The starting design was an antibody Fv directed at NusB, a transcription antitermination protein from a Rhodospirillaceae bacterium. Every structure and binding effect described here was computed, and none was measured.

Target sequence: MTQQNEKATGGSFAAKRLTRLVAVQALYQASYDEEDLGTILKRCLSESDAILNDEESGGERIGEKPDAQLLSQITQGVTQHRAALEEILAGALSEKFSAGRMEILLKTILLAGVFELHHHAEIPAGVIISDYVDVTHAFFNTKEPGLVNAVLDRLAKALRS

Starting design: VH: EVQLVESGGGLVKPGGSLKLSCAASGFGKFLTLISWVRQTPEKRLEWVATIMLLIDNKYYPDSVKGRFTISRDNAKNSLYLQMSSLRSEDTAMYYCARLLLLGGGNYFFYYWGQGTSVTVSS VL: EIVLTQSPALMAASPGEKVTITCSVSLSVSRLRLFWYQQKSETSPKPWIYGTSNLASGVPVRFSGSGSGTSYSLTISSMEAEDAATYYCQQGTVDTYTFGGGTKLEIK

In silico complex, binder last:
């Protein structure tokens, strides 16, 4: 059935949501490829721009451009603070979800969300949560967006109080 | 520039097998979904397989599940559709298509190849 | 399972006529997940309308799309000869995609 509890958009990403999507992809690839993060980011930006700015696709409606500063902040921040972020995340998950059941991409989304909730205090928590729920929808269509919303909402209350 | 070129179609007997290829330029992992969509002689469009390259997830409709397998070869910038246990209703033009993400998990079949023809005839 | 039923299956229109093609969906779907494609003889389908109402690049402004829930439509405000084609609606999520049966539109 059609669900309206996610933030619906008119068929395009805003620049900040695209940036968060690119950040998640880059972090996910970095966990497997052992490639330099800078190289991964350059490739992700190039591939993202090509998808969103293709002349035949009407570029501007699909071709929002990522915010390079935000992208760097998220990817470097998650990498630099990984152990602390994992500890924060583990505290918000039930025991039955913490031990190897979580798909790695889903965990990456949550870590990026936790990072921004903790380190980007100037951004309203609702904006961060809504954008990472939207990012989750690019990859999953069942329980995962609801899980991301619930976990990040719980952590926002703990981290922003 | 995105280009998709299908090959490997042909005539095959019921119960046989065939492997289709799709050469895809710009073959990266960033949010790239590539699908096979077929068009029957009656002009119906039917989705057949999708691969999400980032996490290597593969999806199929029930009509082909267990008989068709989508796969990729990053070294050759190619995708494949391995078809087995072919039936007369699998006769179609097979297109390779690249999907474009439009926020909220909404994927649009934006880039299409020219197709390769498969005929299953007893 | 979601079934898309297009109506009519076949129609003809004179130049200048308004044309409306409908797509009925067996279960309510998000209007953001409803798409249209145009296909001319001997060619691949082309992206035409996305998210119910947004025109793809190069689509003439005489085309429009509307709808919600179980009922969607594609409209041509003033038919032109180049608009003769088959139109398909489609819905889906990341793991499942379904097309309508098509509407063949001919010029009189």
């Amino acid at each position: 059935m059609t669900q309206q509890n996610e933030k619906a958009t008119g068929g395009s990403f805003a620049a900040k949501r695209l940036t968060r999507l690119v950040a998640v992809q880059a972090l996910y690839q970095a966990s497997y490829d052992e490639e330099d993060l800078g190289t991964i980011l350059k490739r992700c930006l190039s591939e993202s721009d090509a998808i969103l700015n293709d002349e035949e696709s009407g570029g501007e409606r699909i071709g929002e451009k990522p915010d390079a500063q935000l992208l760097s902040q998220i990817t470097q921040g998650v990498t630099q603070h990984r152990a602390a972020l994992e500890e924060i995340l583990a505290g918000a998950l039930s025991e039955k979800f913490s031990a190897g059941r979580m798909e790695i991409l889903l965990k990456t989304i949550l870590l990026a969300g936790v990072f921004e909730l903790h380190h980007h205090a100037e951004i309203p928590a609702g904006v961060i949560i809504s954008d990472y729920v939207d990012v989750t929808h690019a990859f999953f269509n069942t329980k995962e967006p609801g899980l991301v919303n619930a976990v990040l909402d719980r952590l926002a209350k703990a981290l922003r109080s | 520039e995105v280009q998709l070129v299908e090959s490997g179609g042909g005539l095959v007997k019921p119960g046989g097998s065939l492997k289709l290829s799709c050469a895809a330029s710009g073959f990266g992992k960033f949010l790239t979904l590539i699908s096979w969509v077929r068009q029957t002689p009656e002009k119906r469009l039917e989705w057949v397989a999708t691969i999400m390259l980032l996490i290597d997830n593969k999806y199929y409709p029930d009509s082909v599940k267990g008989r068709f397998t989508i796969s990729r070869d990053n070294a050759k910038n190619s995708l494949y559709l391995q078809m087995s246990s072919l039936r007369s209703e699998d006769t179609a033009m097979y297109y390779c298509a690249r999907l474009l993400l439009l926020g909220g998990g909404n994927y649009f079949f934006y880039y299409w190849g020219q197709g390769t023809s498969v005929t299953v005839s007893s | 399972e979601i079934v898309l039923t297009q109506s009519p299956a076949l129609m003809a229109a004179s130049p200048g006529e308004k044309v409306t093609i409908t797509c009925s969906v067996s279960l309510s779907v998000s209007r953001l997940r409803l798409f249209w494609y145009q296909q001319k003889s001997e060619t691949s389908p082309k992206p035409w309308i996305y998210g119910t109402s947004n025109l793809a690049s190069g689509v003439p402004v005489r085309f429009s799309g509307s709808g919600s829930g179980t009922s969607y439509s594609l409209t041509i405000s003033s038919m032109e000869a180049e608009d003769a084609a088959t139109y398909y609606c489609q819905q889906g999520t990341v793991d499942t995609y379904t097309f309508g049966g098509g509407t063949k539109l001919e010029i009189k």

Binder residues carry the prefix H: for the heavy chain or L: for the light chain, and residues without a prefix belong to the target. Numbering runs sequentially along each chain and follows no antibody scheme.

The heavy chain supplied most of the initial interface. In CDR-H1, H:Phe30 lay against Val22, Gln25, Glu47, Ser48 and Ile51, with H:Leu31 on Leu21. CDR-H2 set hydrophobic side chains against a helical surface that included Tyr28, Leu105 and Phe139. CDR-H3 reached Ala138 and the loop from Ile51 to Ile62, while the light chain touched Asn141 and a stretch near the N-terminus. Each variant was built from, and compared with, the best design at that point, called the parent.

## Variant 1: H:Leu54 and L:Tyr50

The first variant had tyrosine in place of H:Leu54 and glutamine in place of L:Tyr50. The leucine, in CDR-H2, had packed against Gln25, Tyr28, Gln29 and Phe139, whereas the framework tyrosine had no steady contact with the target. With both changes present, the binder's predicted hold loosened greatly, and the parent was kept.

No reliable binding arrangement emerged. A rigid phenol ring may have fitted poorly where the branched leucine had nestled, but the framework change could also have been responsible.

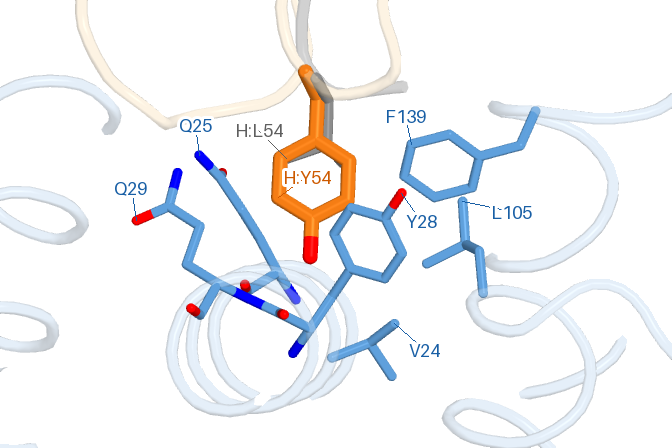
Tyrosine in place of H:Leu54, overlaid on the parent's pose near Gln25, Tyr28, Gln29 and Phe139, with the old side chain gray, the new one orange and target residues blue. Throughout, dashed lines are the polar contacts of just the one model drawn; only those that persist from model to model count as bonds in the text.

## Variant 2: H:Leu54 and L:Tyr50

The same positions next received arginine in place of H:Leu54, the residue lying against Tyr28 and Phe139, and phenylalanine in place of L:Tyr50. Predicted binding went down sharply, and both changes were discarded.

Again the complex could not be modelled with confidence. The framework change removed only a hydroxyl group, which made the arginine the likelier cause: a charge is costly to bury in a site that accommodates leucine.

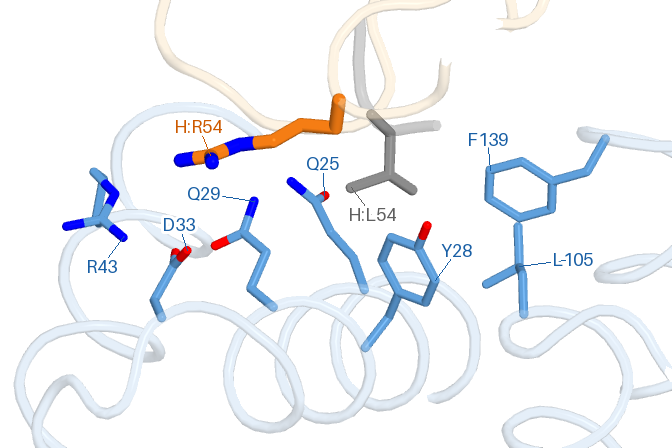
Arginine in place of H:Leu54, overlaid on the parent's pose near Gln25, Tyr28, Gln29 and Phe139.

## Variant 3: L:Tyr50 and L:Val94

This variant carried arginine in place of L:Tyr50, which lay off the interface, and isoleucine in place of L:Val94, which rested on Asn141 from CDR-L3. Versus the parent, it was probably a far weaker binder, and it was dropped.

Its placement on the target was uncertain. Isoleucine adds just one carbon to valine, so suspicion fell on the arginine, which might have disturbed the neighboring loops. Since L:Tyr50 had also changed in both earlier variants, it remained a possible contributor to those losses too.

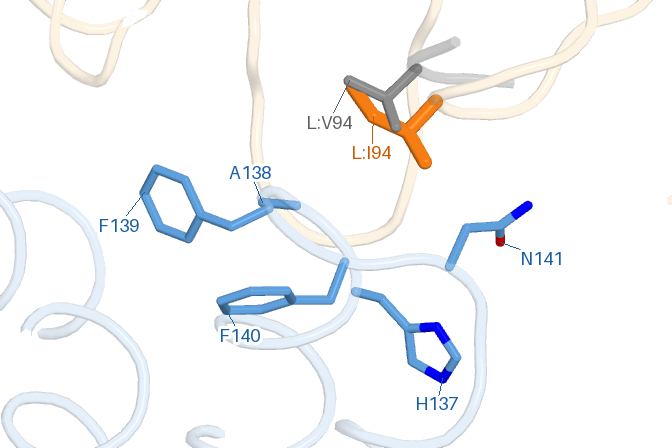
Isoleucine in place of L:Val94, shown with the target segment from His137 to Asn141.

## Variant 4: H:Leu31

A single change put aspartate in place of H:Leu31, the CDR-H1 residue that packed against Leu21. It likely disfavored complex formation to a large degree, so leucine stayed.

No dependable pose was found. Aspartate is short, charged and strongly hydrated, and setting it against Leu21 presumably cost it water while sacrificing a hydrophobic contact.

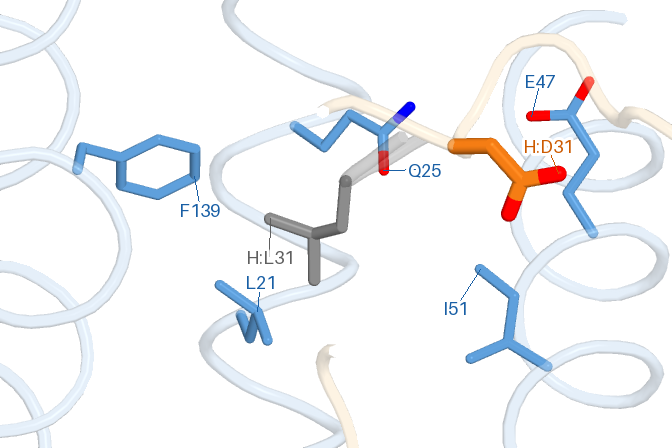
Aspartate in place of H:Leu31, overlaid on the parent's pose near Leu21, Gln25 and Phe139.

## Variant 5: H:Lys29 and H:Leu101

Serine in place of H:Lys29 was combined with tyrosine in place of H:Leu101. The lysine had only grazed Glu47, and the leucine, in CDR-H3, had packed against Ala138. When these were introduced, predicted binding improved, and the variant became the parent.

The tyrosine kept the Ala138 contact and extended to Leu21, while the serine lightly touched Gln25, Gln29 and Glu47. H:Tyr111 lost its contacts with Asp54. A ring spanning two nonpolar residues offered a plausible explanation for the gain, although this pair could not apportion the credit.

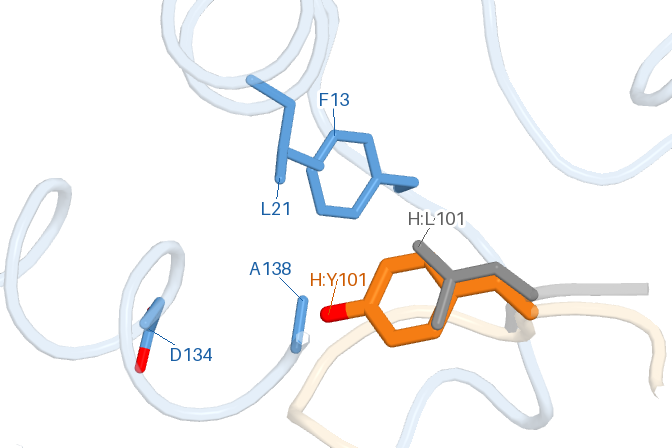
Tyrosine in place of H:Leu101, shown with Phe13, Leu21, Asp134 and Ala138.

## Variant 6: H:Ser29 and H:Tyr101

Next came tyrosine in place of H:Ser29 and leucine in place of H:Tyr101, exchanging a residue that brushed Gln25, Gln29 and Glu47 and another that covered Leu21 and Ala138. The predicted result was poorer binding, and the parent stood.

H:Tyr29 made a backbone hydrogen bond to Glu47, but H:Leu101 merely skimmed Leu21 and Ile62. New contacts from H:Leu100 to Ile51 and from H:Tyr110 to Asp54 apparently did not make up for the lost aromatic packing.

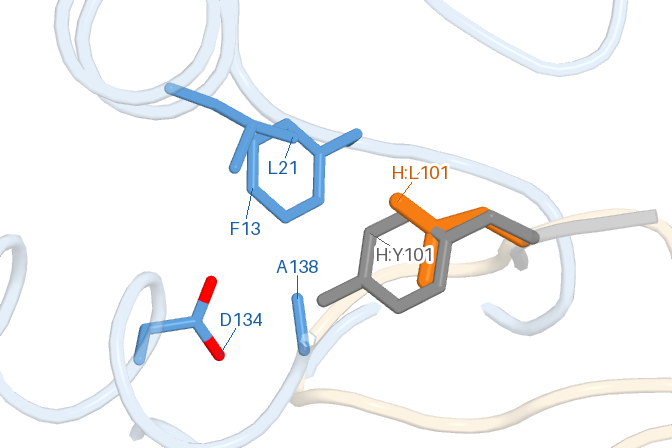
Leucine in place of H:Tyr101, shown with Phe13, Leu21, Asp134 and Ala138.

## Variant 7: H:Ser29 and L:Arg33

Tyrosine in place of the lightly engaged H:Ser29 was now paired with alanine in place of L:Arg33, a CDR-L1 residue with no steady target contact. With these present, the modelled hold stayed about the same, and neither was adopted.

The tyrosine brushed the same residues as serine had, and the alanine stayed clear of the target. H:Tyr111 regained its hydrogen bond to Asp54, while H:Leu54 lost Gln29. This apparent tolerance of H:Tyr29 pointed to the removal of H:Tyr101 as the cause of the preceding decline.

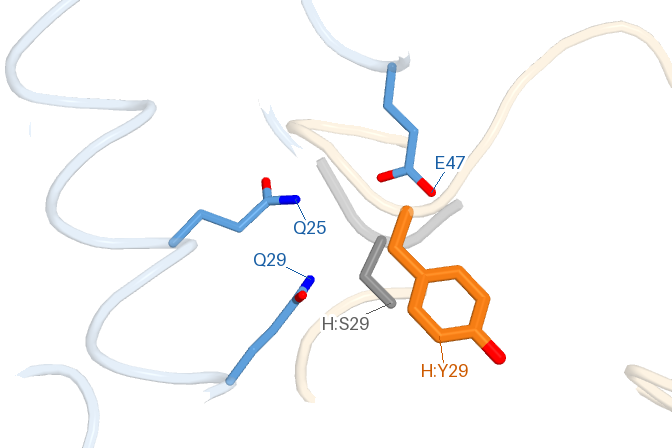
Tyrosine in place of H:Ser29, shown with Gln25, Gln29 and Glu47.

## Variant 8: L:Val94

Histidine was tried in place of L:Val94, which in this parent lay against Phe140 and Asn141. Predicted binding stayed roughly level, and valine was retained.

The histidine formed hydrogen bonds to the backbone of His137 and Ala138 and packed against Phe139, Phe140 and Asn141. H:Asn57 also gained contact with Met102, but L:Thr93 lost its hold on Asn141. The gains may simply have been offset by that loss and by the cost of stripping water from the imidazole.

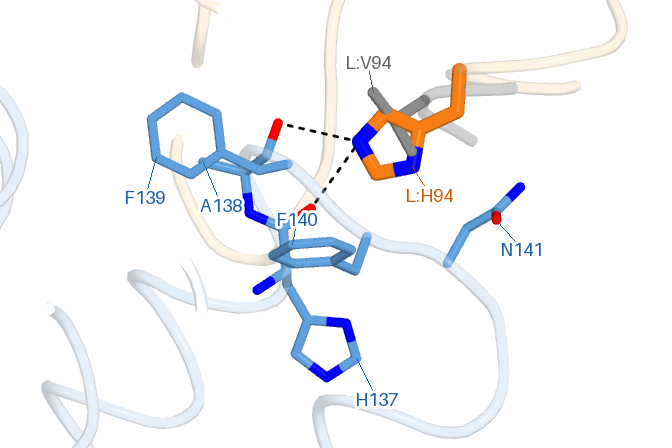
Histidine in place of L:Val94, shown with the target segment from His137 to Asn141.

## Variant 9: H:Leu102

Glycine in place of H:Leu102 removed a CDR-H3 side chain that had packed against Ile62. Versus the parent, this variant was probably the stronger binder, and it was carried forward.

The glycine made no steady contact, but the binder shifted on the target. H:Tyr111 formed a hydrogen bond to Asp54, and L:Arg31 came to rest on His137. The benefit therefore seemed indirect, perhaps because the altered loop allowed the whole Fv to settle differently.

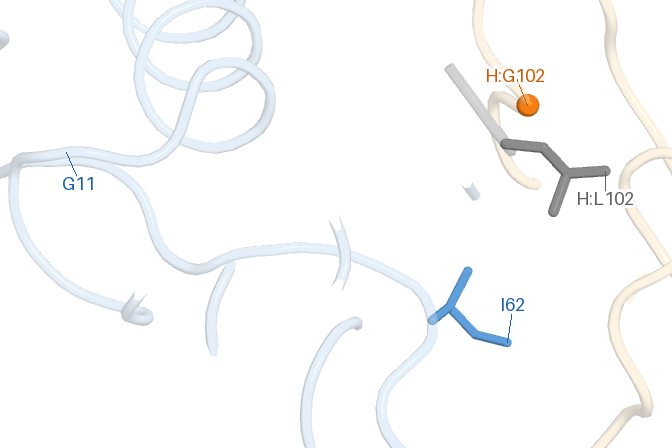
Glycine in place of H:Leu102, shown with Gly11 and Ile62.

## Variant 10: H:Ile55 and L:Arg31

This variant had glutamate in place of H:Ile55 and histidine in place of L:Arg31. The isoleucine had packed against Tyr28, Met102 and Leu105, and the arginine against His137. The pair likely disfavored complex formation strongly and was rejected.

Neither new residue kept a steady contact, and the binder moved. H:Phe30 lost Val22, Gln25 and Glu47, although contacts appeared elsewhere with Tyr32, Asp134 and Phe139. A carboxylate is a poor match for the hydrophobic patch that isoleucine had covered, but losing the arginine may have contributed as well.

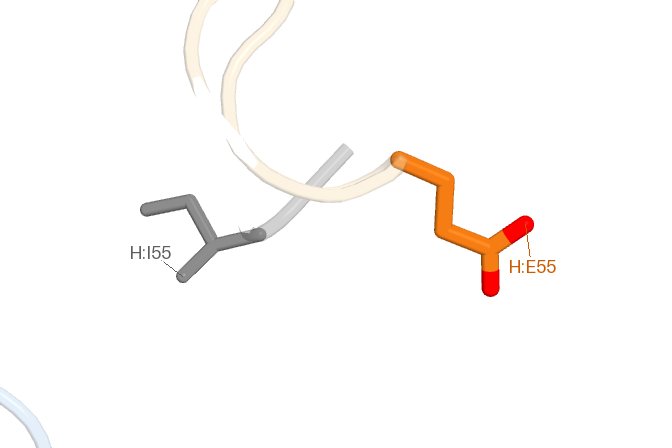
Glutamate in place of H:Ile55, with the parent overlaid on the new pose and no target residue near enough to be drawn.

## Variant 11: H:Asn57 and L:Asp95

Tryptophan in place of H:Asn57, which grazed Met102, accompanied leucine in place of L:Asp95, which packed against Asn141 and hydrogen-bonded to it. When both were introduced, predicted binding declined steeply, leaving the parent unchanged.

The variant had no well-defined pose. Leucine could not reproduce the aspartate's hydrogen bond, and the large indole may have crowded the edge of CDR-H2. Either effect could have sufficed.

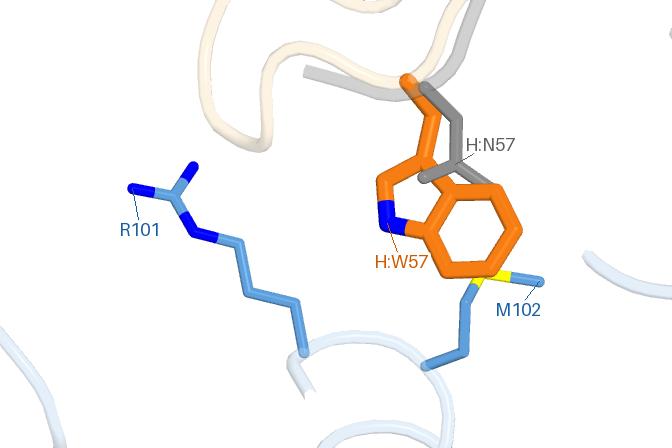
Tryptophan in place of H:Asn57, overlaid on the parent's pose near Arg101 and Met102.

## Variant 12: L:Arg31 and L:Tyr50

The light chain received asparagine in place of L:Arg31, which lay on His137, and tryptophan in place of L:Tyr50, which by now brushed Arg61 and Ile62. The computed verdict was poorer binding, and neither change was kept.

The tryptophan packed against Ser12 and Ile62, and H:Tyr101 gained contact with Leu21. However, the asparagine no longer engaged the target, H:Tyr110 lost Ser57, and H:Tyr111 lost its bond to Asp54. As with histidine earlier, a shorter residue seemed unable to reach His137, though its share of the decline was not isolated.

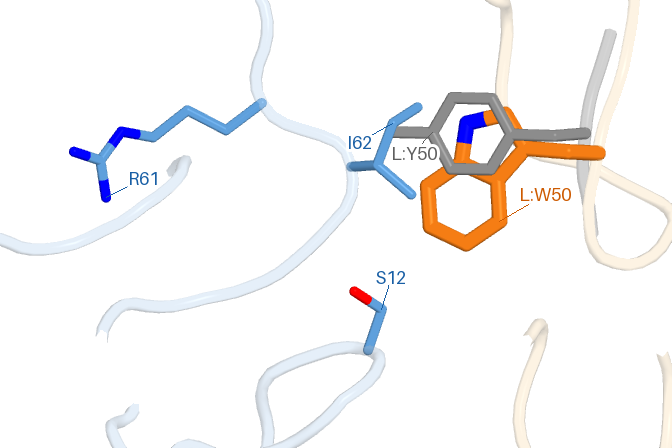
Tryptophan in place of L:Tyr50, shown with Ser12, Arg61 and Ile62.

## Variant 13: H:Tyr101

Glycine was placed at H:Tyr101, whose side chain packed against Ala138 and hydrogen-bonded to the backbone of Asp134. With glycine present, the predicted hold loosened greatly, so tyrosine remained.

The binder could no longer be placed with confidence. Glycine offered neither ring nor hydroxyl and probably made the loop floppier. Together with the leucine comparisons, this suggested that the tyrosine anchored CDR-H3.

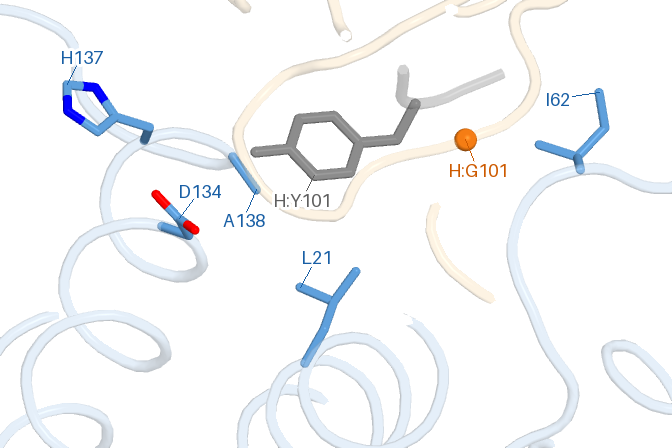
Glycine in place of H:Tyr101, shown with Leu21, Asp134, His137 and Ala138.

## Variant 14: H:Gly105

Alanine in place of H:Gly105 added a methyl group where CDR-H3 passed lightly over Asp134 and His137. Predicted binding went down, and glycine was kept.

The alanine packed against His137, so the contacts did not explain the loss. Glycine can adopt backbone angles that strain other residues, and the loop may have needed that freedom here.

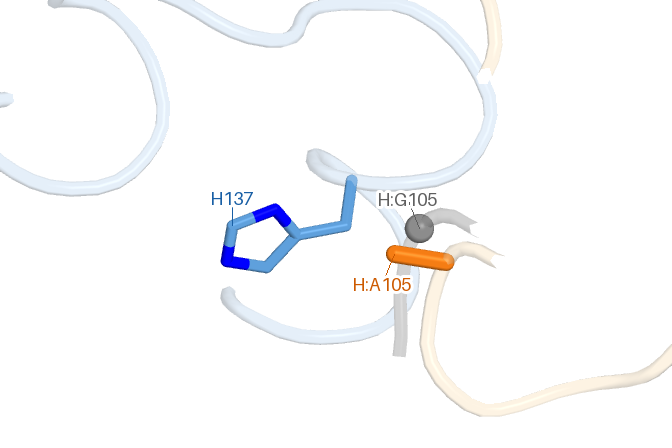
Alanine in place of H:Gly105, shown with His137.

## Variant 15: H:Phe30 and H:Lys58

Isoleucine was introduced in place of both H:Phe30 and H:Lys58. The phenylalanine had packed against Val22, Gln25, Glu47 and Ser48, with a backbone hydrogen bond to Glu47, while the CDR-H2 lysine had no steady contact. Versus the parent, the variant was probably the stronger binder, and it became the new parent.

H:Ile30 kept the backbone bond and packed against Val22, Cys44, Glu47 and Ala50, whereas H:Ile58 stayed off the target. As the pose shifted, H:Asp56 formed a salt bridge with Arg101, H:Tyr101 packed against Asp134, and L:Arg33 met Glu55. Contacts with Ser57 and Asp54 were lost. The compact isoleucine may have suited the nonpolar site at position 30 better, but an indirect effect from position 58 could not be excluded.

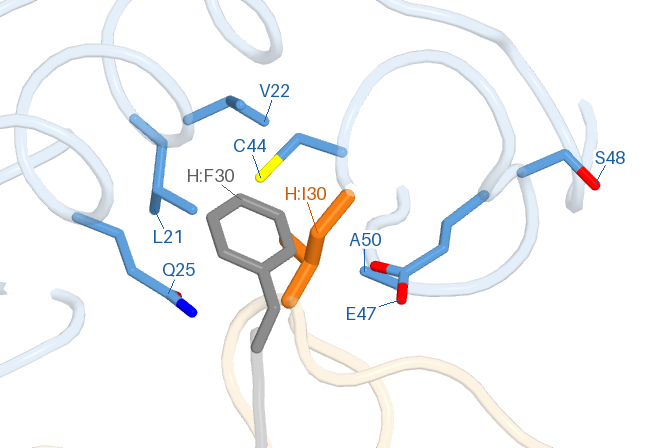
Isoleucine in place of H:Phe30, shown with Val22, Gln25, Cys44, Glu47 and Ala50.

## Variant 16: H:Gly102 and H:Tyr110

Phenylalanine was put in place of both H:Gly102, which grazed Asn53, and H:Tyr110, which packed against Ile62. The pair likely left complex formation about unaffected, and the parent was retained.

H:Phe110 still lay on Ile62, suggesting that the ring mattered more than the hydroxyl. H:Phe102 made no steady contact, and L:Arg33 lost its packing and salt bridge with Glu55 as the binder shifted. Position 102 could apparently accept bulk, so small size alone was unlikely to explain the earlier gain with glycine.

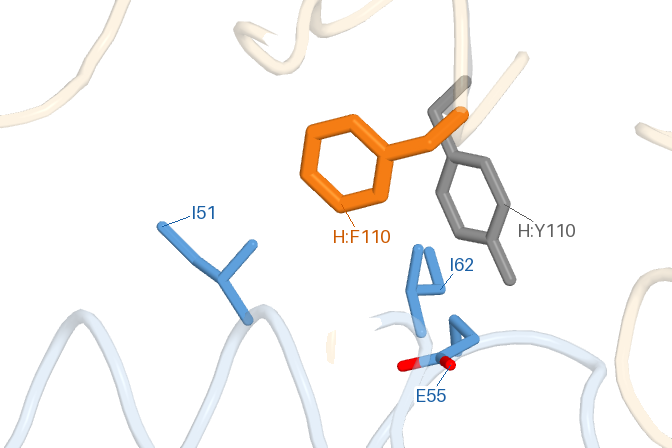
Phenylalanine in place of H:Tyr110, shown with Ile51, Glu55 and Ile62.

## Variant 17: H:Leu54 and H:Gly102

Methionine in place of H:Leu54 was combined with tyrosine in place of H:Gly102. The leucine had packed against Gln25, Tyr28, Gln29 and Phe139, and the glycine had skimmed Asn53. When these were introduced, predicted binding declined sharply, and they were discarded.

The methionine kept its other partners but lost Gln29, and the tyrosine only brushed Ile51. The binder shifted, with H:Ser29 losing its backbone bond to Glu47 and H:Ile30 its packing on Val22 and Glu47. Since phenylalanine had been tolerated at position 102, the flexible methionine was a reasonable suspect, though it was never tested alone.

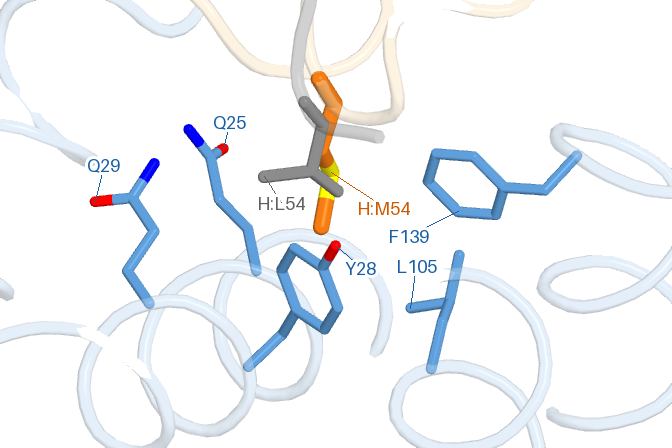
Methionine in place of H:Leu54, shown with Gln25, Tyr28, Gln29, Leu105 and Phe139.

## The final design

The best design was variant 15, which had a confidently modelled interface and was predicted to bind far better than the start. It carried serine in place of H:Lys29, isoleucine in place of H:Phe30 and H:Lys58, tyrosine in place of H:Leu101, and glycine in place of H:Leu102.

Final design: VH: EVQLVESGGGLVKPGGSLKLSCAASGFGSILTLISWVRQTPEKRLEWVATIMLLIDNIYYPDSVKGRFTISRDNAKNSLYLQMSSLRSEDTAMYYCARLLYGGGGNYFFYYWGQGTSVTVSS VL: EIVLTQSPALMAASPGEKVTITCSVSLSVSRLRLFWYQQKSETSPKPWIYGTSNLASGVPVRFSGSGSGTSYSLTISSMEAEDAATYYCQQGTVDTYTFGGGTKLEIK

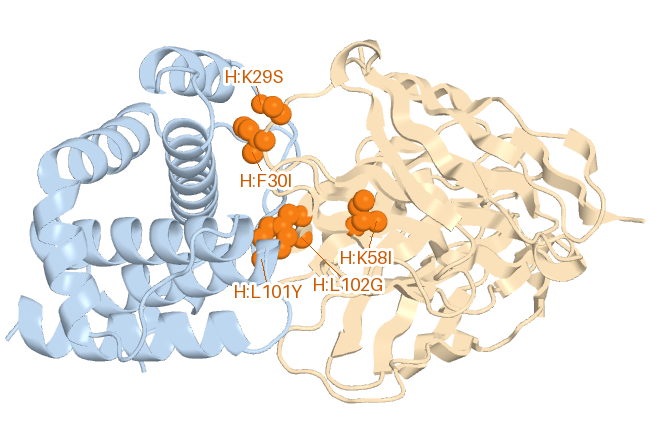
The final complex, with the target pale blue, the binder pale orange and the side chains that differ from the start shown as orange spheres.

## What the target wanted

The predictions favored a hydrophobic core of branched aliphatic side chains on the target's helices: H:Ile30 at Val22, Cys44 and Ala50, H:Leu31 at Leu21 and Phe139, H:Leu54 at Gln25, Tyr28, Gln29 and Phe139, and H:Ile55 at Tyr28 and Leu105. They also favored tyrosine at heavy position 101, with its ring on Ala138 and its hydroxyl available to Asp134, and glycine at heavy position 105. Glycine was preferred to leucine at heavy position 102, apparently for indirect reasons.

Polar contacts surrounded this core in the final model. H:Ser29 bonded to Gln25 and Glu47, H:Asp56 paired with Arg101, L:Arg31 reached His137, and L:Asp95 bonded to Asn141. Heavy positions 29 and 110 and light position 94 appeared to allow some variation.

The predictions argued most directly against aspartate at heavy position 31 and against stripping away the side chain of H:Tyr101. Paired changes also counseled against charges at heavy positions 54 and 55, and for leaving H:Leu54, L:Arg31, L:Tyr50 and L:Asp95 alone. Added contacts did not by themselves improve predicted binding, and the favored designs were those that kept the hydrophobic core seated.